Reading a nanobody interface with an acyl carrier protein

The target is an acyl carrier protein from the FCB group of bacteria. The binding site is largely helical, with adjoining loops, and mixes hydrophobic and charged side chains.

Target sequence: MTEPSQDRVRTGIRDAFRRIAPEVDLESIDPSANLREEADLDSVDALNLIVLLDENLGVEIPESDYDQITTLADMRRYLTARIPGG

Starting nanobody: EVQLVESGGGLVQPGGSLRLSCAASGRTDDIYGMGWFRQAPGKGRELVASIRWSDDSTYYPDSVEGRFTISRDNAKRMVYLQMNSLRAEDTAVYYCAALGASSDLLWIDYWGQGTQVTVSS

Predicted starting complex, target first:
Amino acid sequence: MTEPSQDRVRTGIRDAFRRIAPEVDLESIDPSANLREEADLDSVDALNLIVLLDENLGVEIPESDYDQITTLADMRRYLTARIPGG
Amino acid sequence: EVQLVESGGGLVQPGGSLRLSCAASGRTDDIYGMGWFRQAPGKGRELVASIRWSDDSTYYPDSVEGRFTISRDNAKRMVYLQMNSLRAEDTAVYYCAALGASSDLLWIDYWGQGTQVTVSS
Repeated sequence: MTEPSQDRVRTGIRDAFRRIAPEVDLESIDPSANLREEADLDSVDALNLIVLLDENLGVEIPESDYDQITTLADMRRYLTARIPGG
Repeated sequence: EVQLVESGGGLVQPGGSLRLSCAASGRTDDIYGMGWFRQAPGKGRELVASIRWSDDSTYYPDSVEGRFTISRDNAKRMVYLQMNSLRAEDTAVYYCAALGASSDLLWIDYWGQGTQVTVSS
């Protein structure tokens, strides 16, 4: 039952990056490394990513949780735990 | 160091409008952009608008798209949030935030004190 949720999260993240940083190859990013540094995002790009994740996945990320999404692995874990199931 | 002061909050009926203002002072040359956040009762602080300083591009979540507009007046060091078609769920404390260019983490460098917006009949 978690496999469809994981696929939705990966697709939602990929689609968000296509909007803010289409040059980034998510498959080449070290999932445990700092995502902003690996993808060369500025602070506005990072905030816009938060907006796009909400749009794509229905997950509002409060500012107090921003430190839980600093790597791609953490972001996937955070979103998978919180996407609306149905 | 940047100081931010919000104003313009208040009580408004559903369907009404408010314009929030954020006055910035201090070393504003180091900021890369600005955002408006809101914190509703029992919830965390969430982004509702951002503007990039270099080209004035803006971004909004779906919940406020078409109803809220962020803008700025660089000469007056002001950032605004025009809120139209307000709904009860827009009730929150609204904060403006300044985004530094050299942040290592996804965090906000400077916050205002907040201004309360209440949408109620």

All structures and binding effects described here come from prediction, and none has been measured. Residues are numbered sequentially along each chain, without an antibody numbering scheme. Every mutation is in the binder, and each mutant is compared with the parent, the best design up to that point.

What happens with Ser50 to Arg in CDR2, plus Leu99 to Thr and Leu105 to Thr in CDR3? Predicted affinity falls sharply, and no reliable binding arrangement emerges. In the parent, Ser50 hydrogen-bonds to target Asn48, Leu99 rests against target Val44 and Leu47, and Leu105 meets target Thr70. Crowding by arginine or lost hydrophobic surface could each be responsible.

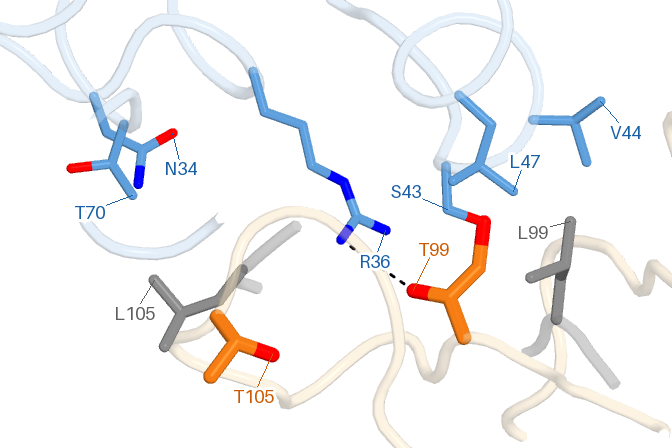
Leu99 to Thr and Leu105 to Thr near target Val44, Leu47 and Thr70, with old side chains gray, new ones orange and target residues blue. The close-ups each come from a single predicted structure, whose polar contacts are dashed; the discussion ignores those that don't recur across predictions.

How do Tyr32 to Glu in CDR1, Tyr59 to Met in CDR2 and Leu106 to Val in CDR3 fare together? They give a predicted gain and make the new parent. Tyr32 hydrogen-bonded to target Asp42; Glu32 instead bonds to target Ser43 and forms a salt bridge with target Arg36, despite the like charge of Asp42 nearby. Met59 keeps tyrosine's contacts with target Asn48, Val51 and Leu52. Val106 retains target Ala46 and Tyr66 but trades Ile50 and Ile69 for Leu47. The new polar bonds may help, though no mutation is tested alone.

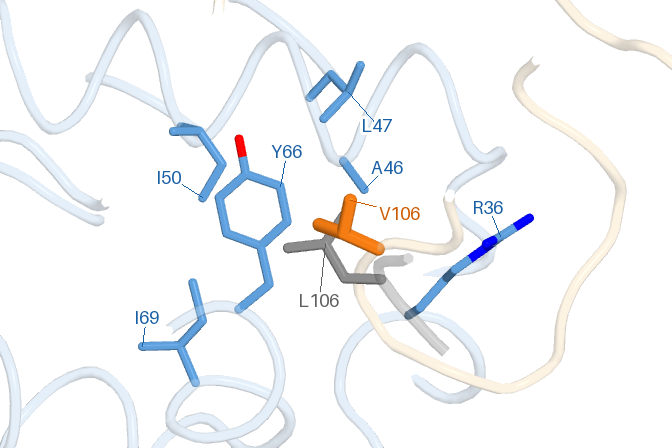
Leu106 to Val among target Ala46, Leu47, Ile50, Tyr66 and Ile69.

What does Arg52 to Thr do in CDR2? The mutant is expected to be a weaker binder. Arginine forms salt bridges with target Asp42 and Asp45 and lies against target Val44. Short, neutral threonine only grazes Val44, so the lost charge pairing is the likely cause.

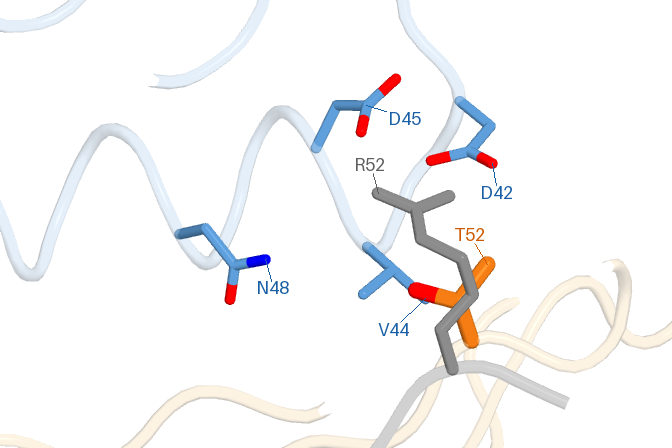
Arg52 to Thr beside target Asp42, Val44 and Asp45.

What follows from Gly33 to Ala in CDR1? Predicted affinity falls. Alanine turns glycine's faint contact with target Val44 into a closer one, but binder Leu99 loses its own contact there. The added methyl group may be displacing a more useful partner.

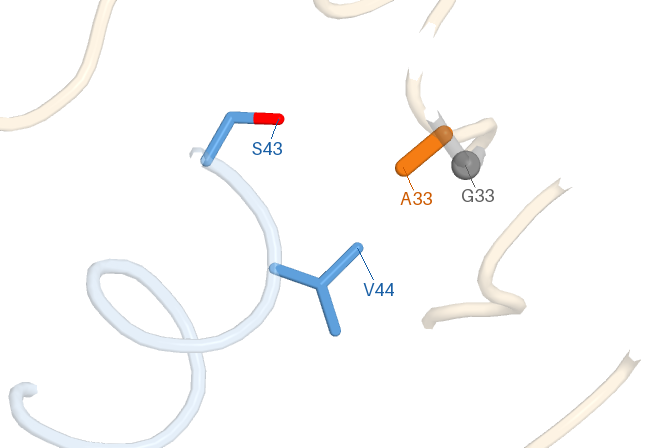
Gly33 to Ala next to target Ser43 and Val44.

How about Gly33 to Arg with Asp104 to Ile in CDR3? The predicted loss is large, and the complex cannot be modelled with confidence. Gly33 sat just within reach of target Val44, while the backbone of Asp104 hydrogen-bonded to target Arg36. Arginine may be too bulky at position 33, although the second mutation could also contribute.

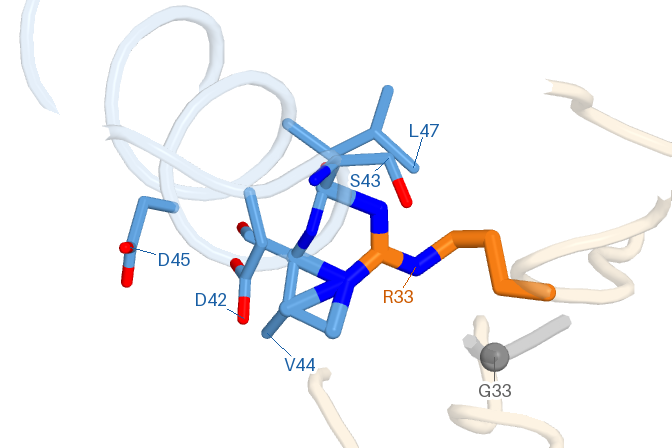
Gly33 to Arg near target Asp42, Ser43, Val44 and Asp45.

What comes of Ser50 to Asp, Leu99 to Ser and, in CDR3, Ser103 to Val? Predicted affinity drops steeply, with no dependable pose. The parent uses Ser50 to bond with target Asn48, Leu99 to cover target Val44 and Leu47, and the Ser103 backbone to bond with target Asn34. Placing a charge and a small polar group near hydrophobic surface is plausibly costly, but their effects cannot be separated.

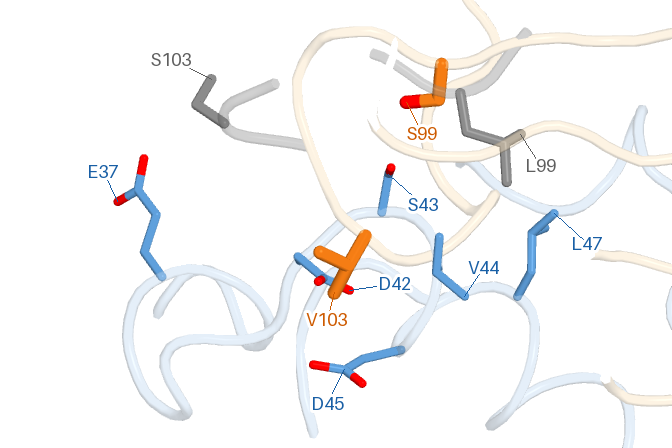
Leu99 to Ser and Ser103 to Val, laid onto the parent's pose, with target Glu37, Ser43, Val44 and Leu47.

What does Ser50 to Pro do alone? Predicted affinity rises, and this mutant becomes the parent. The hydrogen bond to target Asn48 gives way to nonpolar contact with target Leu47 and Val51. Binder Leu47 gains target Ile50 and binder Trp107 gains target Ala46, while the Glu32 salt bridge and Leu105's contacts with target Ile69 and Thr70 disappear. Hydrophobic fit seems to be worth more here than the hydrogen bond.

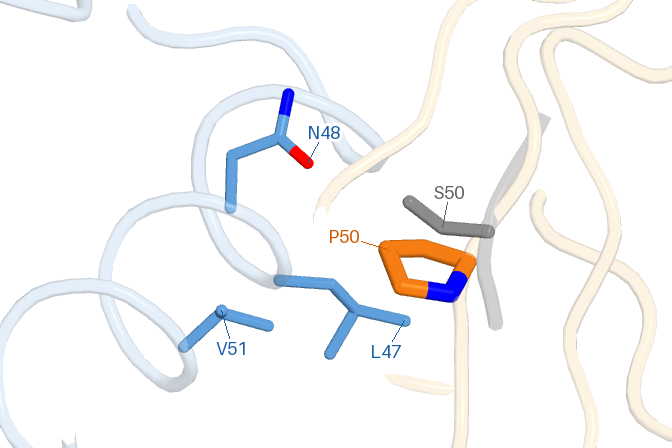
Ser50 to Pro beside target Leu47, Asn48 and Val51.

What is the effect of Ile51 to Val in CDR2? It brings a predicted loss. Both side chains only skim target Val44, so the effect is probably indirect. Glu32 regains its salt bridge, but binder Leu47, Pro50 and Leu99 lose contact with target Ile50, Val51 and Ser43, respectively.

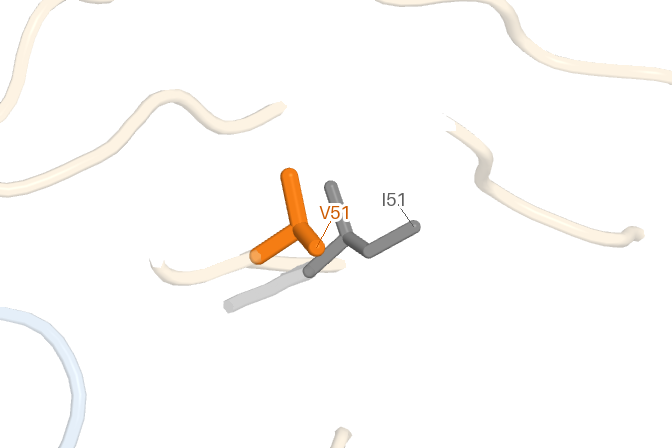
Ile51 to Val, with no target residue close enough to be drawn.

Where do Met59 to Ala, Leu99 to Ile and Ser103 to Tyr lead? The mutant is expected to bind more weakly. Ala59 keeps target Val51 but no longer reaches Asn48 or Leu52, and Ile99 lets go of target Val44. Tyr103, like the serine before it, stays at the fringe. Thinner coverage of the target helix is a reasonable explanation.

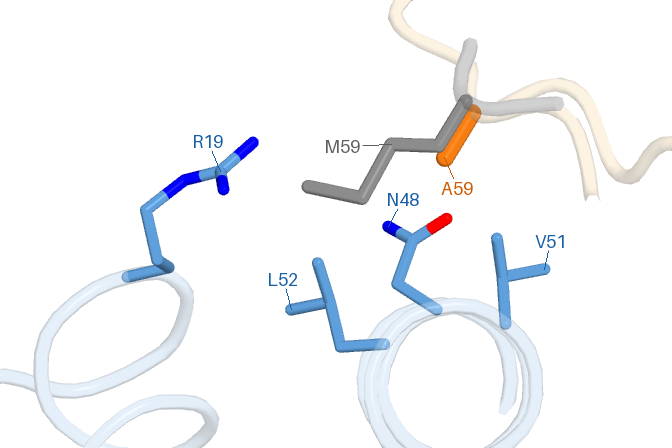
Met59 to Ala near target Asn48, Val51 and Leu52.

What if Pro50 to Ser and Met59 to Tyr accompany Trp107 to Asp in CDR3? A large predicted loss follows, and the pose shifts. Ser50 exchanges nonpolar contact for the bond to target Asn48, while Tyr59 keeps methionine's partners. Trp107 covered target Ala46, Ile50, Tyr66 and Ile69, whereas aspartate offers just a backbone hydrogen bond to target Ser43. Losing the ring probably matters, though it is not the only change.

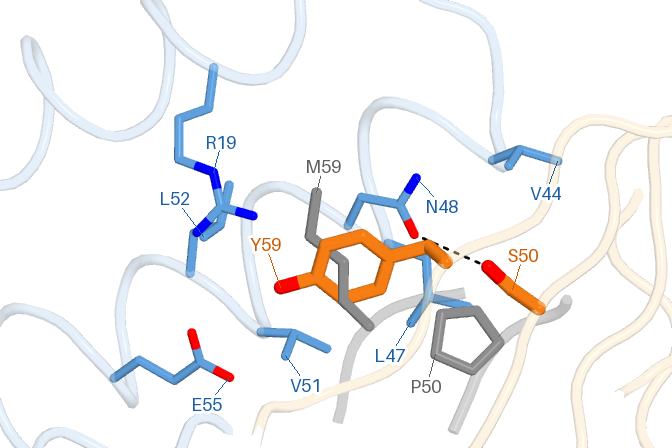
Met59 to Tyr and Pro50 to Ser along target Leu47, Asn48, Val51 and Leu52.

How does Gly100 to Phe in CDR3 compare? Predicted affinity is essentially unchanged, and the parent stays. Either residue merely brushes target Ser43, so the ring finds no new partner. Binder Trp107 loses contact with target Ala46, Ile50 and Tyr66, a change the outcome does not reflect.

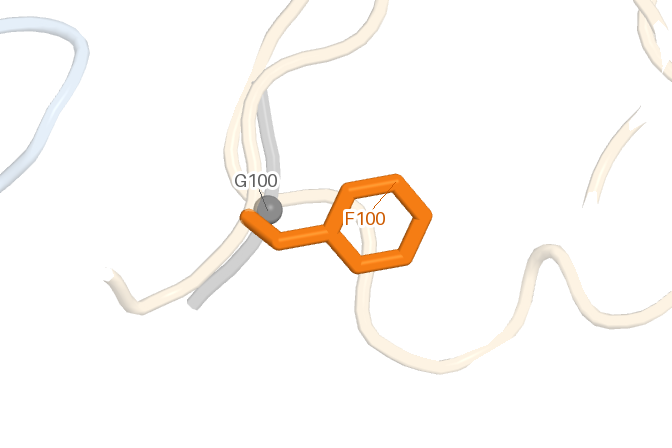
Gly100 to Phe, with no target residue near enough to show.

What about Gly100 to Lys with Ser103 to Asp? This mutant is expected to be a stronger binder and takes over as parent. Before and after, position 100 has only marginal contact with target Ser43, and position 103 with target Arg36. Longer-range attraction to nearby target charges is possible, but the contacts do not explain the gain.

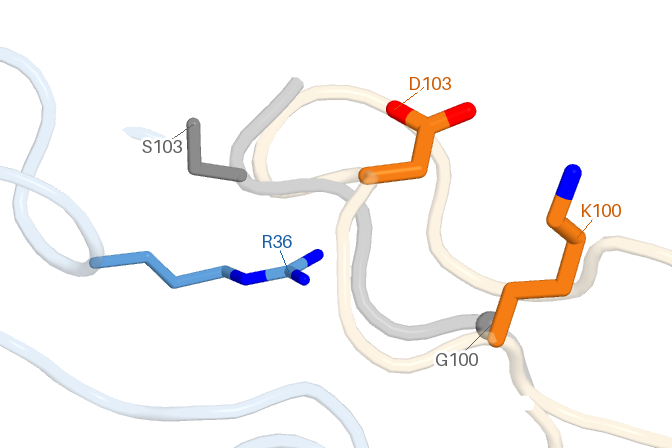
Gly100 to Lys and Ser103 to Asp near target Arg36.

What results from Lys100 to Arg and Asp104 to Glu? Predicted affinity falls, although both charges are preserved. Arg100 lightly touches target Arg36 as well as Ser43, and Glu104 replaces faint contacts with a backbone hydrogen bond to Arg36. Repulsion between the arginines is conceivable, but the contacts give no clear cause.

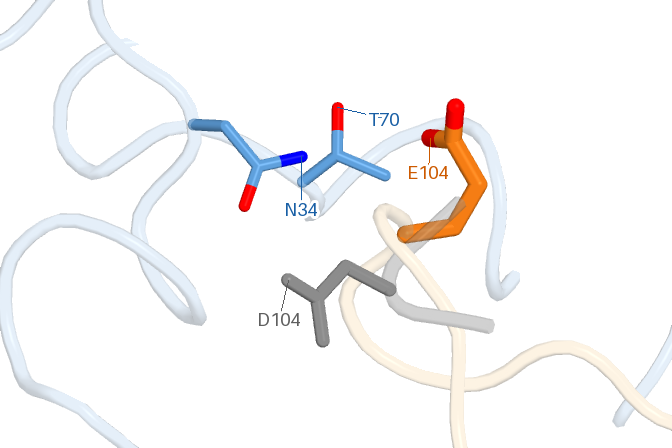
Asp104 to Glu with target Asn34 and Thr70, the old binder laid onto the new pose.

How does Met59 to Tyr fare with Asp104 to Lys? The mutant is expected to be a much weaker binder. Tyr59 adds target Arg19 to methionine's contacts, and the Lys104 backbone bonds to target Arg36. Meanwhile, binder Trp107 loses target Ala46 and Ile50, and binder Leu47 also loses Ile50. Several new polar bonds apparently fail to offset the looser hydrophobic fit.

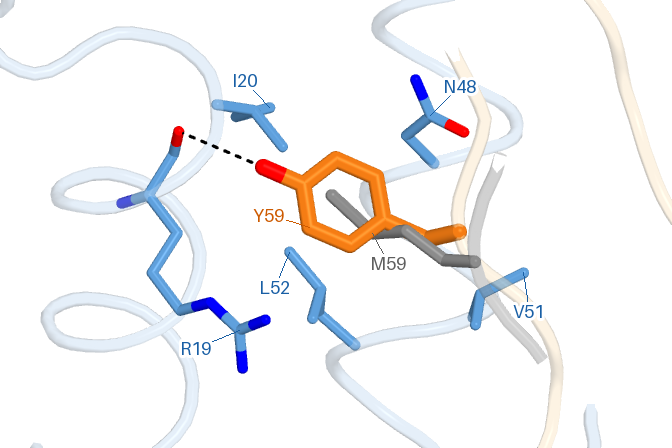
Met59 to Tyr near target Arg19, Asn48, Val51 and Leu52.

What happens with Arg52 to Leu and Lys100 to Arg? Predicted affinity falls a long way. Leu52 still touches target Asp42 and Val44 but cannot form the salt bridges, while Arg100 gains a backbone hydrogen bond to target Ser43. Together with the threonine mutant, this suggests that position 52 needs its positive charge, though Arg100 may share the blame.

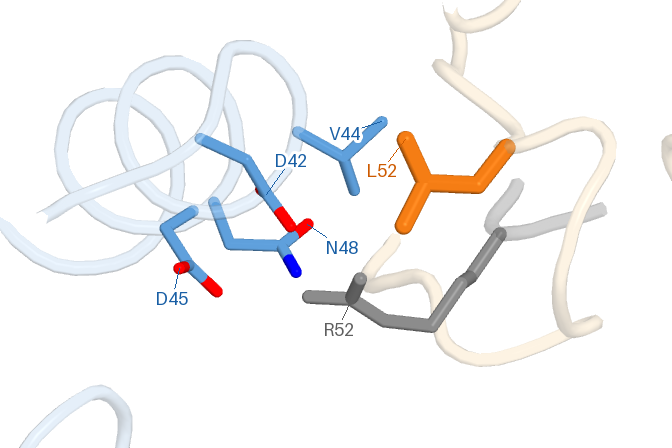
Arg52 to Leu facing target Asp42, Val44 and Asp45.

What do Met59 to Tyr and Trp107 to Gly produce? The result is a large predicted loss. Tyr59 again reaches target Arg19, but Gly107 abandons target Ala46, Ile50, Tyr66 and Ile69 and hardly meets Ser43. Binder Leu105 and Val106 pick up Ala46 and Tyr66, seemingly a poor substitute for the ring. Both tryptophan replacements come with Tyr59, so neither is isolated.

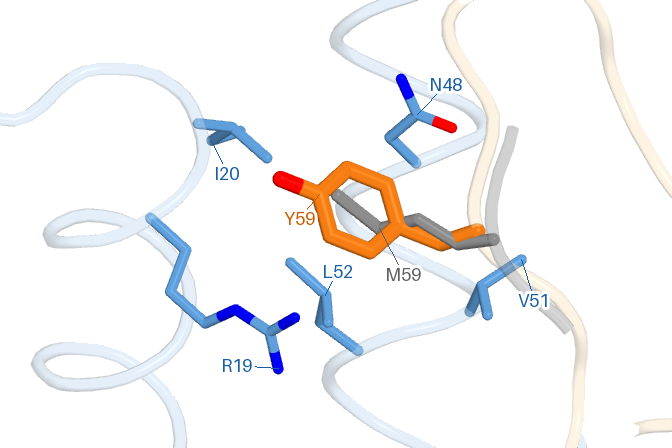
Met59 to Tyr with target Arg19, Ile20, Asn48, Val51 and Leu52.

What does Gly33 to Val do? Predicted affinity falls sharply. Valine presses against target Ser43 and Val44, where glycine made little contact. Binder Leu99 loses Val44, as it did with alanine, and binder Phe37 and Trp107 lose target Leu47 and Ile69. Every replacement tried here is consistent with too little room for a side chain.

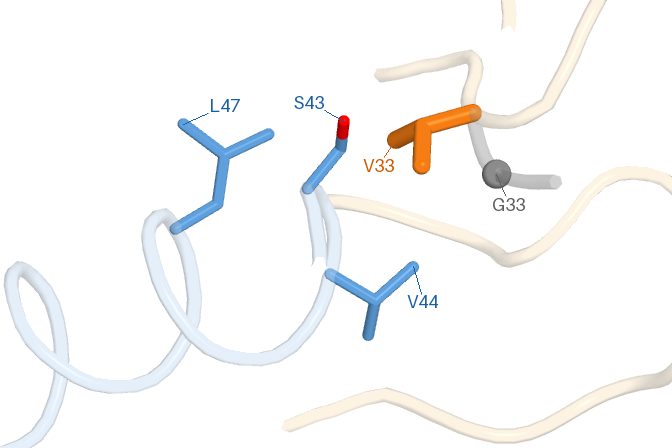
Gly33 to Val beside target Ser43, Val44 and Leu47.

The best design overall carries Tyr32 to Glu, Ser50 to Pro, Tyr59 to Met, Gly100 to Lys, Ser103 to Asp and Leu106 to Val. Its interface is confidently modelled, and its predicted affinity is far above that of the starting nanobody.

Final sequence: EVQLVESGGGLVQPGGSLRLSCAASGRTDDIEGMGWFRQAPGKGRELVAPIRWSDDSTMYPDSVEGRFTISRDNAKRMVYLQMNSLRAEDTAVYYCAALKASDDLVWIDYWGQGTQVTVSS

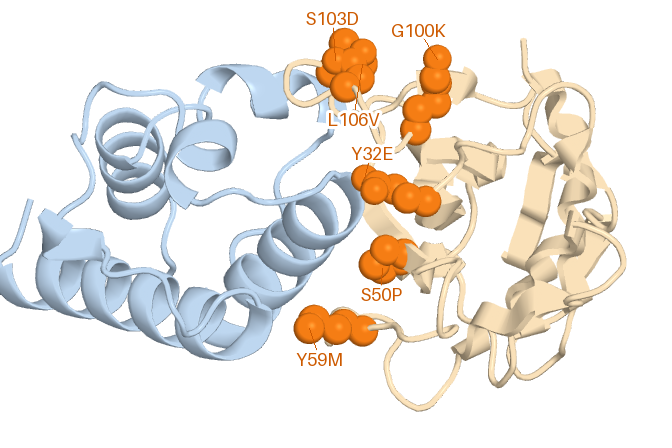
The whole final complex, with the target pale blue, the binder pale orange and side chains that differ from the start as orange spheres.

The predictions favor a binder that covers the target's hydrophobic helical surface. Binder Phe37, Leu47, Pro50 and Leu99 surround target Leu47, Met59 spans target Asn48, Val51 and Leu52, and the large ring of Trp107 covers target Ala46, Ile50, Tyr66 and Ile69. Beside this patch, they favor positively charged Arg52 against target Asp42 and Asp45, and the favored design has Glu32 hydrogen-bonding to target Ser43. Lys100 and Asp103 are favored as a pair, for unclear reasons.

The predictions argue against any side chain tried at binder position 33, a neutral residue at 52 and shortening Ile51. Small or polar replacements for Leu99 and Trp107 also look unfavorable, though they appear only in combinations. Extra polar bonds seldom pay when hydrophobic contacts loosen in exchange.